Q: How does a nanobody grip a helical surface where greasy leucine and methionine side chains lie among charged and hydroxyl groups? The target is a Fur family transcriptional regulator from Sulfurimonas sp.

Target sequence: MPLESTERYIDLFCSMLKSDKLKCTPIRQDILRAFFKSGHLSIEEILNQVKASKQSVYSTLKLLLSYKIITKQTSNKNIFYELTRGNDHYHLICSRCCEHVEFSDSELIELIDSLAIKKNFKTNKLDIALYGLCEKCDIDN

Starting nanobody: DVQLQASGGGSVQAGGSLRLSCVASQNVSSFDLLGWYRQVPGSQRERVALILFGVPNYAGSVEGRFTISRDNAKNSIYLQMNNLKPEDSAVYYCRAWSGGDYWGQGTQVTVSS

The two are predicted to dock like this:
Amino acid sequence: MPLESTERYIDLFCSMLKSDKLKCTPIRQDILRAFFKSGHLSIEEILNQVKASKQSVYSTLKLLLSYKIITKQTSNKNIFYELTRGNDHYHLICSRCCEHVEFSDSELIELIDSLAIKKNFKTNKLDIALYGLCEKCDIDN
Amino acid sequence: DVQLQASGGGSVQAGGSLRLSCVASQNVSSFDLLGWYRQVPGSQRERVALILFGVPNYAGSVEGRFTISRDNAKNSIYLQMNNLKPEDSAVYYCRAWSGGDYWGQGTQVTVSS
Repeated sequence: MPLESTERYIDLFCSMLKSDKLKCTPIRQDILRAFFKSGHLSIEEILNQVKASKQSVYSTLKLLLSYKIITKQTSNKNIFYELTRGNDHYHLICSRCCEHVEFSDSELIELIDSLAIKKNFKTNKLDIALYGLCEKCDIDN
Repeated sequence: DVQLQASGGGSVQAGGSLRLSCVASQNVSSFDLLGWYRQVPGSQRERVALILFGVPNYAGSVEGRFTISRDNAKNSIYLQMNNLKPEDSAVYYCRAWSGGDYWGQGTQVTVSS
């Protein structure tokens, strides 16, 4: 995610915390920034990147989990957390009427992930737009 | 300057269903956060369900019963509320955020036992 998009997300996160009567501390902000930088983190990796107590890290992870911003994963008895990928969306945009259709396809996401892995690229989010003609505008094919 | 118009509230018996709608004056695809909060008189607003960068999340008290959705063609978001409980009675507000913070006028939901 671009740096400017990261800071907008941090601002939004702070707004959500404030609405829930929670403080958007610098530590909480820095932990979320670390996830946008790395995509996935163990607790040890978070502690190495952010000067925070273990208690503060666990408290923040609990909030991020409750908002579904991250998910908890276990691999080879190691626990790590990663940004949620559940709403990668594809946009179909009619070039004539400019109507937008959103869809999601798990097979396409898996294919794109495998291609990114071959390029040693860690994907955080997909946002793909396809331009063409909708059914209404494609009268003669 | 974004305007949000919430509707679909009403009175329903416990166990019933309601569907809330919120129509935006601008394209809803341009917002980073879309969602619903609720407020009981004398209390602060609480999160109900949000779509945050396209990812839904729910307060624990409504998870499994409520579903948030978006329709970009109609510039609308929806909250499907099933298995309603008296504790769900509140004024429901829709919210949109994209650097600016916009709130709808609210719609009353009353669930009787």

A: It has to cover the nonpolar patch while giving nearby polar groups partners to replace water. All structures and effects here come from computation, not experiment. Numbering is sequential along each chain, not by an antibody scheme.

Q: Does binding survive D32E, in CDR1, intact?

A: Yes, and it is predicted to improve. Glu32 keeps the salt bridge that Asp32 makes with target Arg8, while new hydrogen bonds link binder Arg95 to target Ser19 and binder Ser98 to Arg8. The longer acid may let the nanobody settle more comfortably. This mutant becomes the parent.

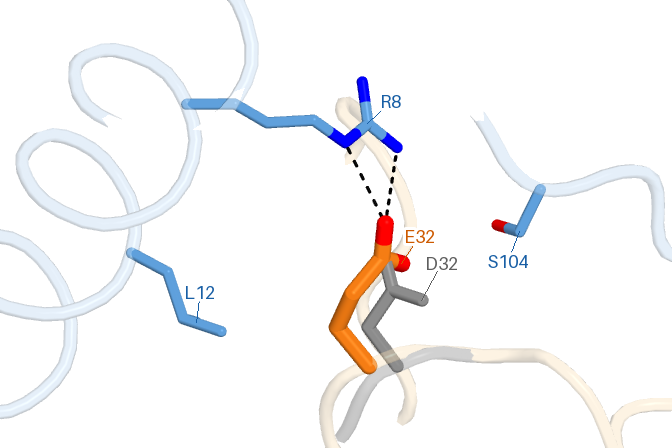
D32E near target Arg8 and Leu12, with the old side chain gray, the new one orange and target residues blue. Each close-up shows one of several predicted models, with close polar atoms joined by dashes; only those that persist from model to model count as bonds in the text.

Q: In which direction does R95S, in CDR3, push binding?

A: Sharply downward, in the prediction. Arg95 hydrogen-bonds to target Ser15 and Ser19, and with serine no reliable complex emerges. Serine is probably too short to reach them.

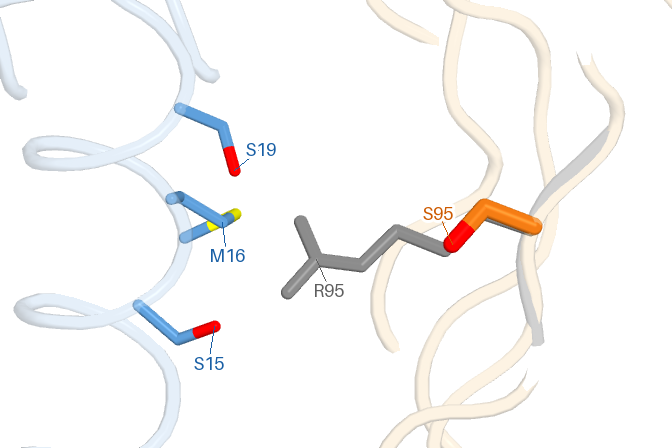
R95S laid onto the parent's pose, near target Ser15, Met16 and Ser19.

Q: Suppose I say E32T would impair recognition of the target. True?

A: True, recognition is predicted to suffer. Threonine trades the salt bridge to target Arg8 for contact with target Tyr9. The nanobody shifts, and its Leu52 leaves target Leu12 and Met16. The negative charge seems to help hold it in register, so Glu32 stays.

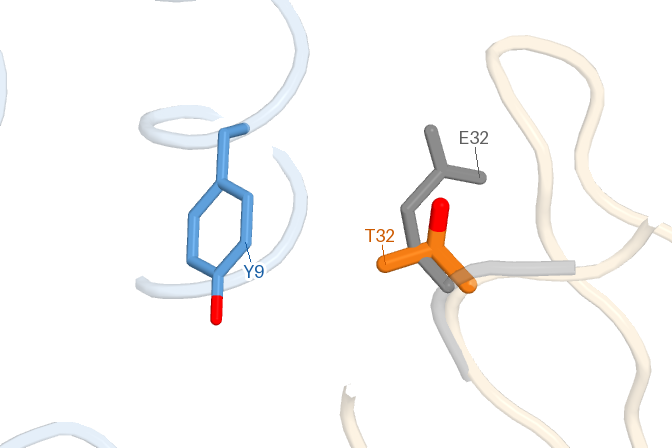
E32T beside target Tyr9.

Q: I'm deciding whether to order L52Y, in CDR2. Does it bind better or worse than the parent?

A: Much worse, by prediction. Leu52 nestles against target Leu12, Met16 and Ile69, whereas the tyrosine mutant finds no convincing placement. A rigid ring may not fit that nonpolar patch.

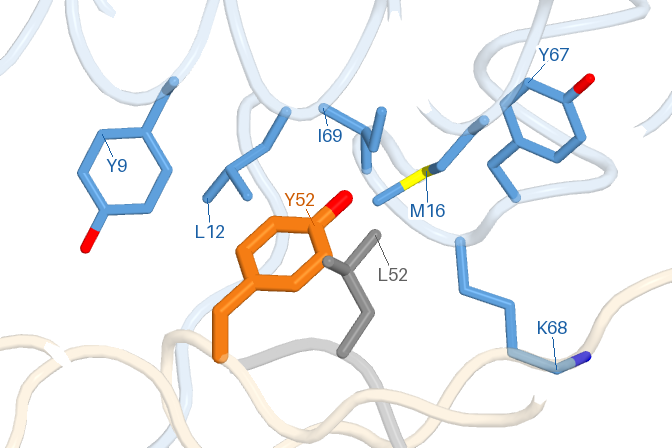
L52Y among target Tyr9, Leu12, Met16 and Ile69.

Q: Which way does affinity move with S98R, in CDR3?

A: Predicted affinity moves upward. Ser98 hydrogen-bonds to target Arg8 through its backbone and side chain, yet arginine only grazes that residue, so the contacts don't explain the gain. Arg98 joins Glu32 in the parent.

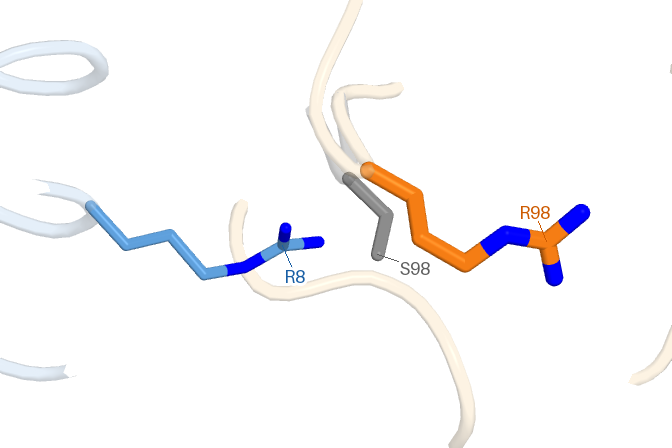
S98R beside target Arg8.

Q: Is P56L, in CDR2, predicted to improve on the parent?

A: No, it is a large step backward, with no dependable bound arrangement. Pro56 only brushes target Lys68, so lost contact explains little. Proline's constrained backbone may instead position its neighbors.

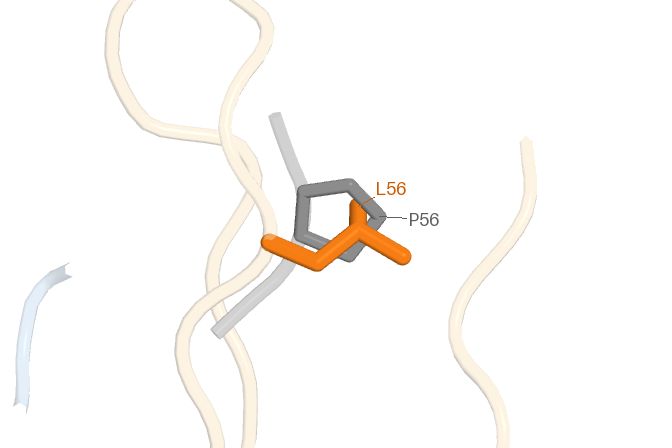
P56L laid onto the parent's pose, with no target residue close enough to draw.

Q: Does binding survive W97V, in CDR3?

A: Yes, it is predicted to be about the same. Trp97 lies across target Arg8, Asp11 and Leu12, while valine reaches only Leu12. The nanobody shifts, losing contacts such as its Leu33 with target Met16 and gaining others such as its Leu52 with target Tyr9, which may compensate. The parent keeps Trp97.

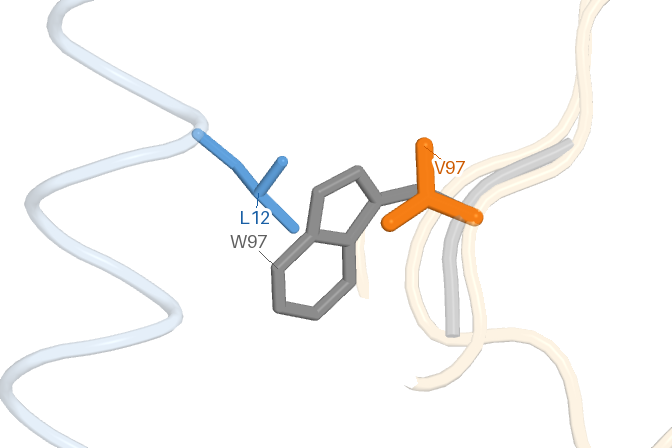
W97V beside target Leu12.

Q: Where does V55D, in CDR2, push binding?

A: Steeply downward, as modelled. Val55 rests on target loop residues Thr84 and Gly86, and aspartate leaves no trustworthy complex. Stripping water from a charge without supplying a partner is a likely cost.

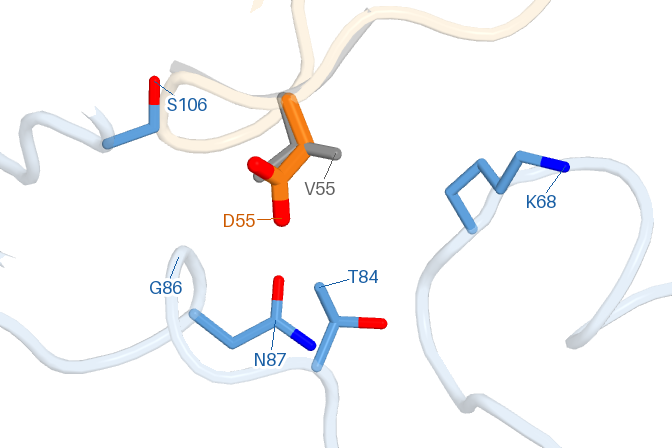
V55D laid onto the parent's pose, near target Lys68, Thr84 and Gly86.

Q: S29Y, in CDR1, would impair recognition. True?

A: Not true; predicted recognition stays steady. Neither serine nor tyrosine makes lasting contact with the target, so the ring apparently adds nothing. Ser29 remains.

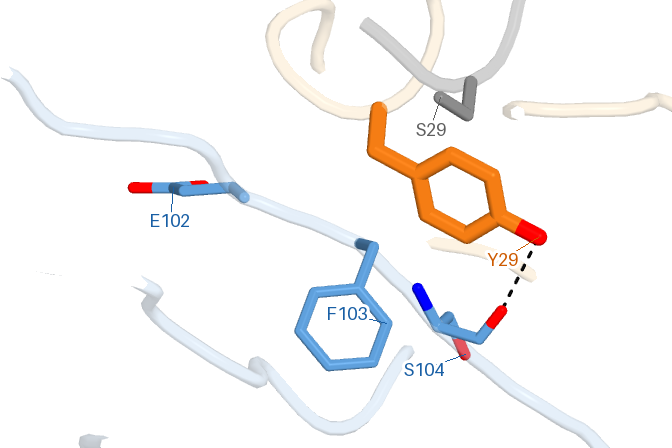
S29Y with target Glu102, Phe103 and Ser104.

Q: If I order L52N, should I expect better or worse binding than the parent's?

A: Expect worse. Asparagine still touches target Met16 and adds a hydrogen bond to the backbone of target Tyr67, but gives up Leu12 and Ile69. Binder Asp101 also loses its hydrogen bond to target Ser15. The new polar link apparently cannot repay those losses.

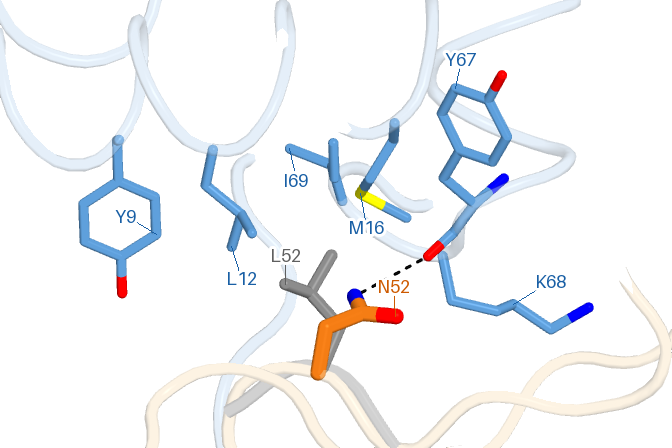
L52N among target Leu12, Met16, Tyr67 and Ile69.

Q: Which way does affinity move with N57L, in CDR2?

A: Far downward, in the calculation. Leucine still lies against target Tyr67 and Lys68, but cannot make asparagine's hydrogen bond to the Tyr67 backbone. Binder Arg47, in the framework, also loses a hydrogen bond to target Ser66. Similar size seems insufficient here without the amide.

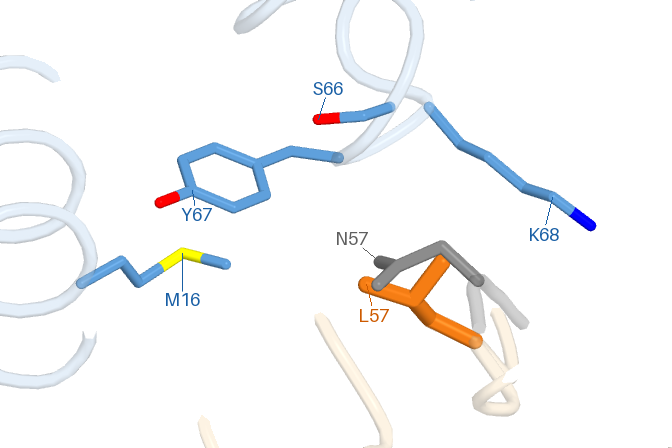
N57L near target Ser66, Tyr67 and Lys68.

Q: Is L33I, in CDR1, an improvement on the parent?

A: No, a large predicted setback. Leu33 sits against target Leu12 and Met16, and its isomer yields no credible complex. Isoleucine branches closer to the backbone, which may spoil the fit.

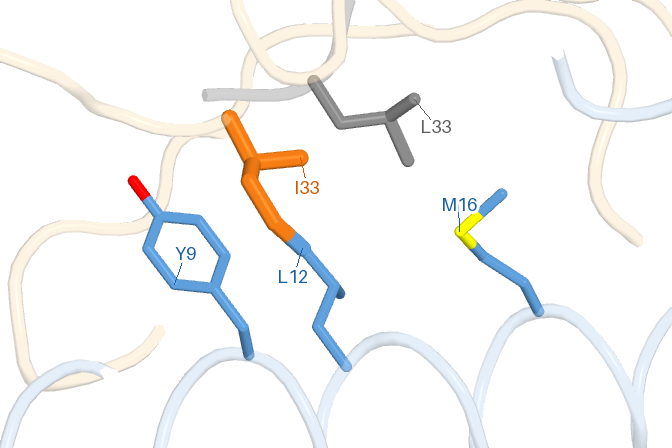
L33I near target Tyr9, Leu12 and Met16.

Q: Does binding come through G54Y, in CDR2, intact?

A: Yes, roughly unchanged in the prediction. The parent's glycine has no steady contact, while tyrosine meets target Asn87, His89 and Glu102. The nanobody shifts, and its Arg70 and Asn72 also engage Glu102. Why this brings no net gain is unclear, and Gly54 stays.

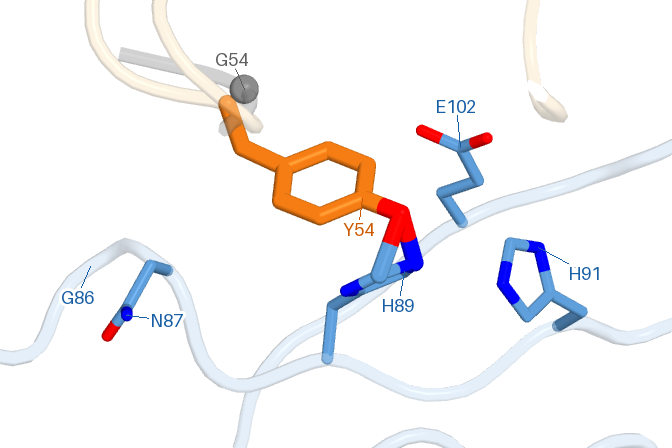
G54Y near target Asn87, His89 and Glu102.

Q: In which direction does L52M push binding?

A: Strongly downward, as computed. Methionine keeps leucine's contacts with target Leu12, Met16 and Ile69 and adds Tyr9, but hydrogen bonds from binder Arg47 to target Ser66 and binder Asp101 to target Ser15 disappear. Taken with tyrosine and asparagine, this suggests that leucine's shape matters as well as its greasiness.

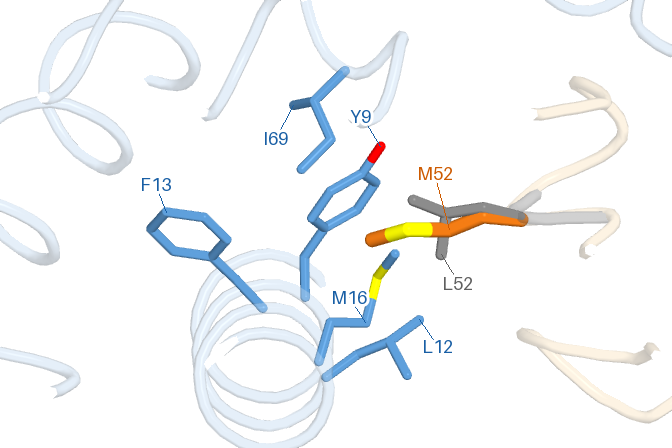
L52M among target Tyr9, Leu12, Met16 and Ile69.

Q: D101L, in CDR3, would impair recognition. True?

A: True, and severely, in the prediction. Asp101 accepts a hydrogen bond from target Ser15, which leucine cannot do, and the mutant has no well-defined binding position. The acid may also help organize its own loop.

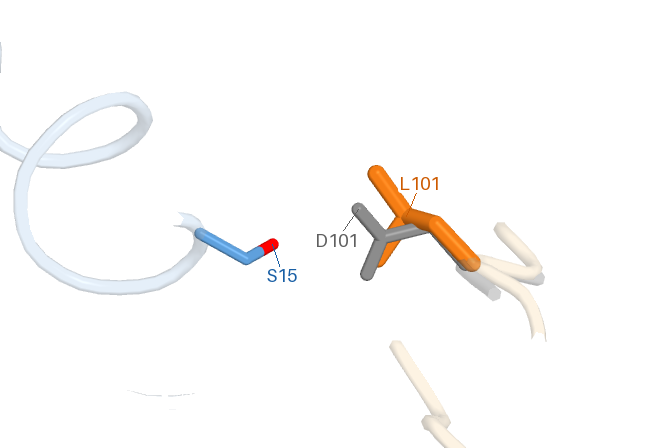
D101L laid onto the parent's pose, near target Ser15.

Q: I'm considering ordering F53Y, in CDR2. Better or worse than the parent?

A: Better; predicted binding improves. Phe53 touches target Tyr9 and Leu12. Tyrosine retains only Tyr9, but the backbone of binder Gly54 gains a hydrogen bond to target Asn87. The hydroxyl has no evident partner, so the benefit may come from a small loop adjustment. Tyr53 is carried forward.

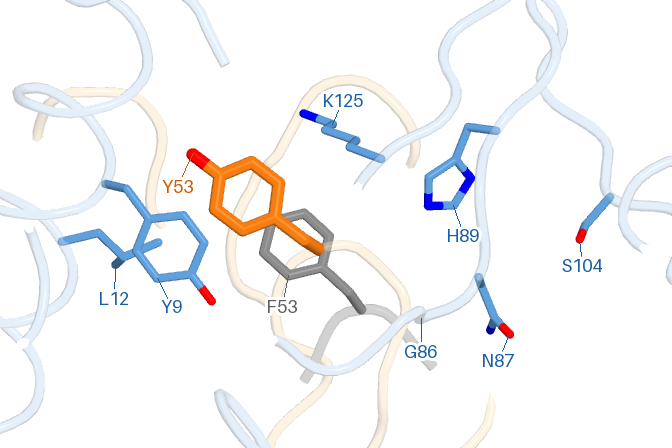
F53Y near target Tyr9, Leu12 and Asn87.

Q: Which way does affinity move with L33F?

A: Predicted affinity falls steeply. Where leucine fits against target Leu12 and Met16, phenylalanine gives no convincing complex. As with isoleucine, a differently shaped hydrophobe seems poorly tolerated, and Leu33 stays.

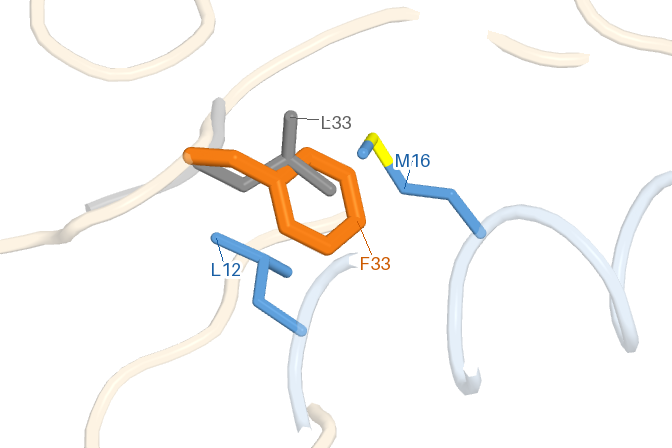
L33F laid onto the parent's pose, near target Leu12 and Met16.

Q: Which design comes out best overall?

A: The one combining D32E, S98R and F53Y. It is predicted to bind far better than the starting nanobody, with a confidently modelled interface.

Final sequence: DVQLQASGGGSVQAGGSLRLSCVASQNVSSFELLGWYRQVPGSQRERVALILYGVPNYAGSVEGRFTISRDNAKNSIYLQMNNLKPEDSAVYYCRAWRGGDYWGQGTQVTVSS

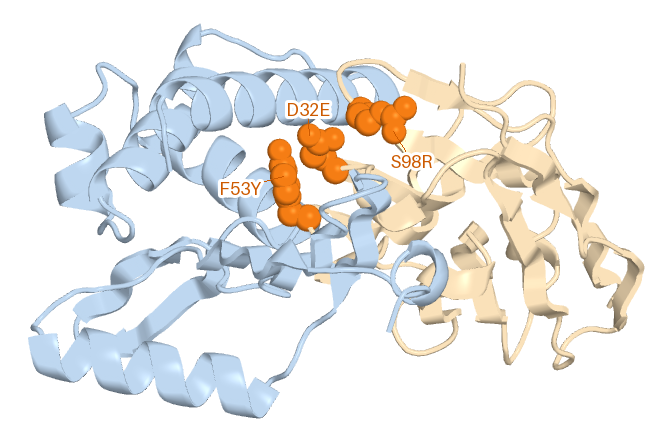
The final complex, with the target pale blue, the binder pale orange and side chains that differ from the start as orange spheres.

Q: What does this target want from a binder?

A: The predictions favor leucine at binder positions 33 and 52, covering target Leu12 and Met16, with Leu52 also reaching Ile69. Around that center they favor specific polar partners: Glu32 for target Arg8, Arg95 for target Ser15 and Ser19, Asp101 for Ser15, and Asn57 for the backbone of target Tyr67. Binder Arg47 also pairs with target Asp20, though no substitution tests it.

In CDR2 they favor Tyr53 against target Tyr9, nonpolar Val55 against the target loop, and proline at 56. Arginine is preferred to serine at binder position 98 for unclear reasons, while positions 29, 54 and 97 tolerate the substitutions tried. The changes to avoid, on these predictions, are reshaping either central leucine, putting an acid at 55, replacing Pro56 with leucine, and removing the polar groups that anchor the rim.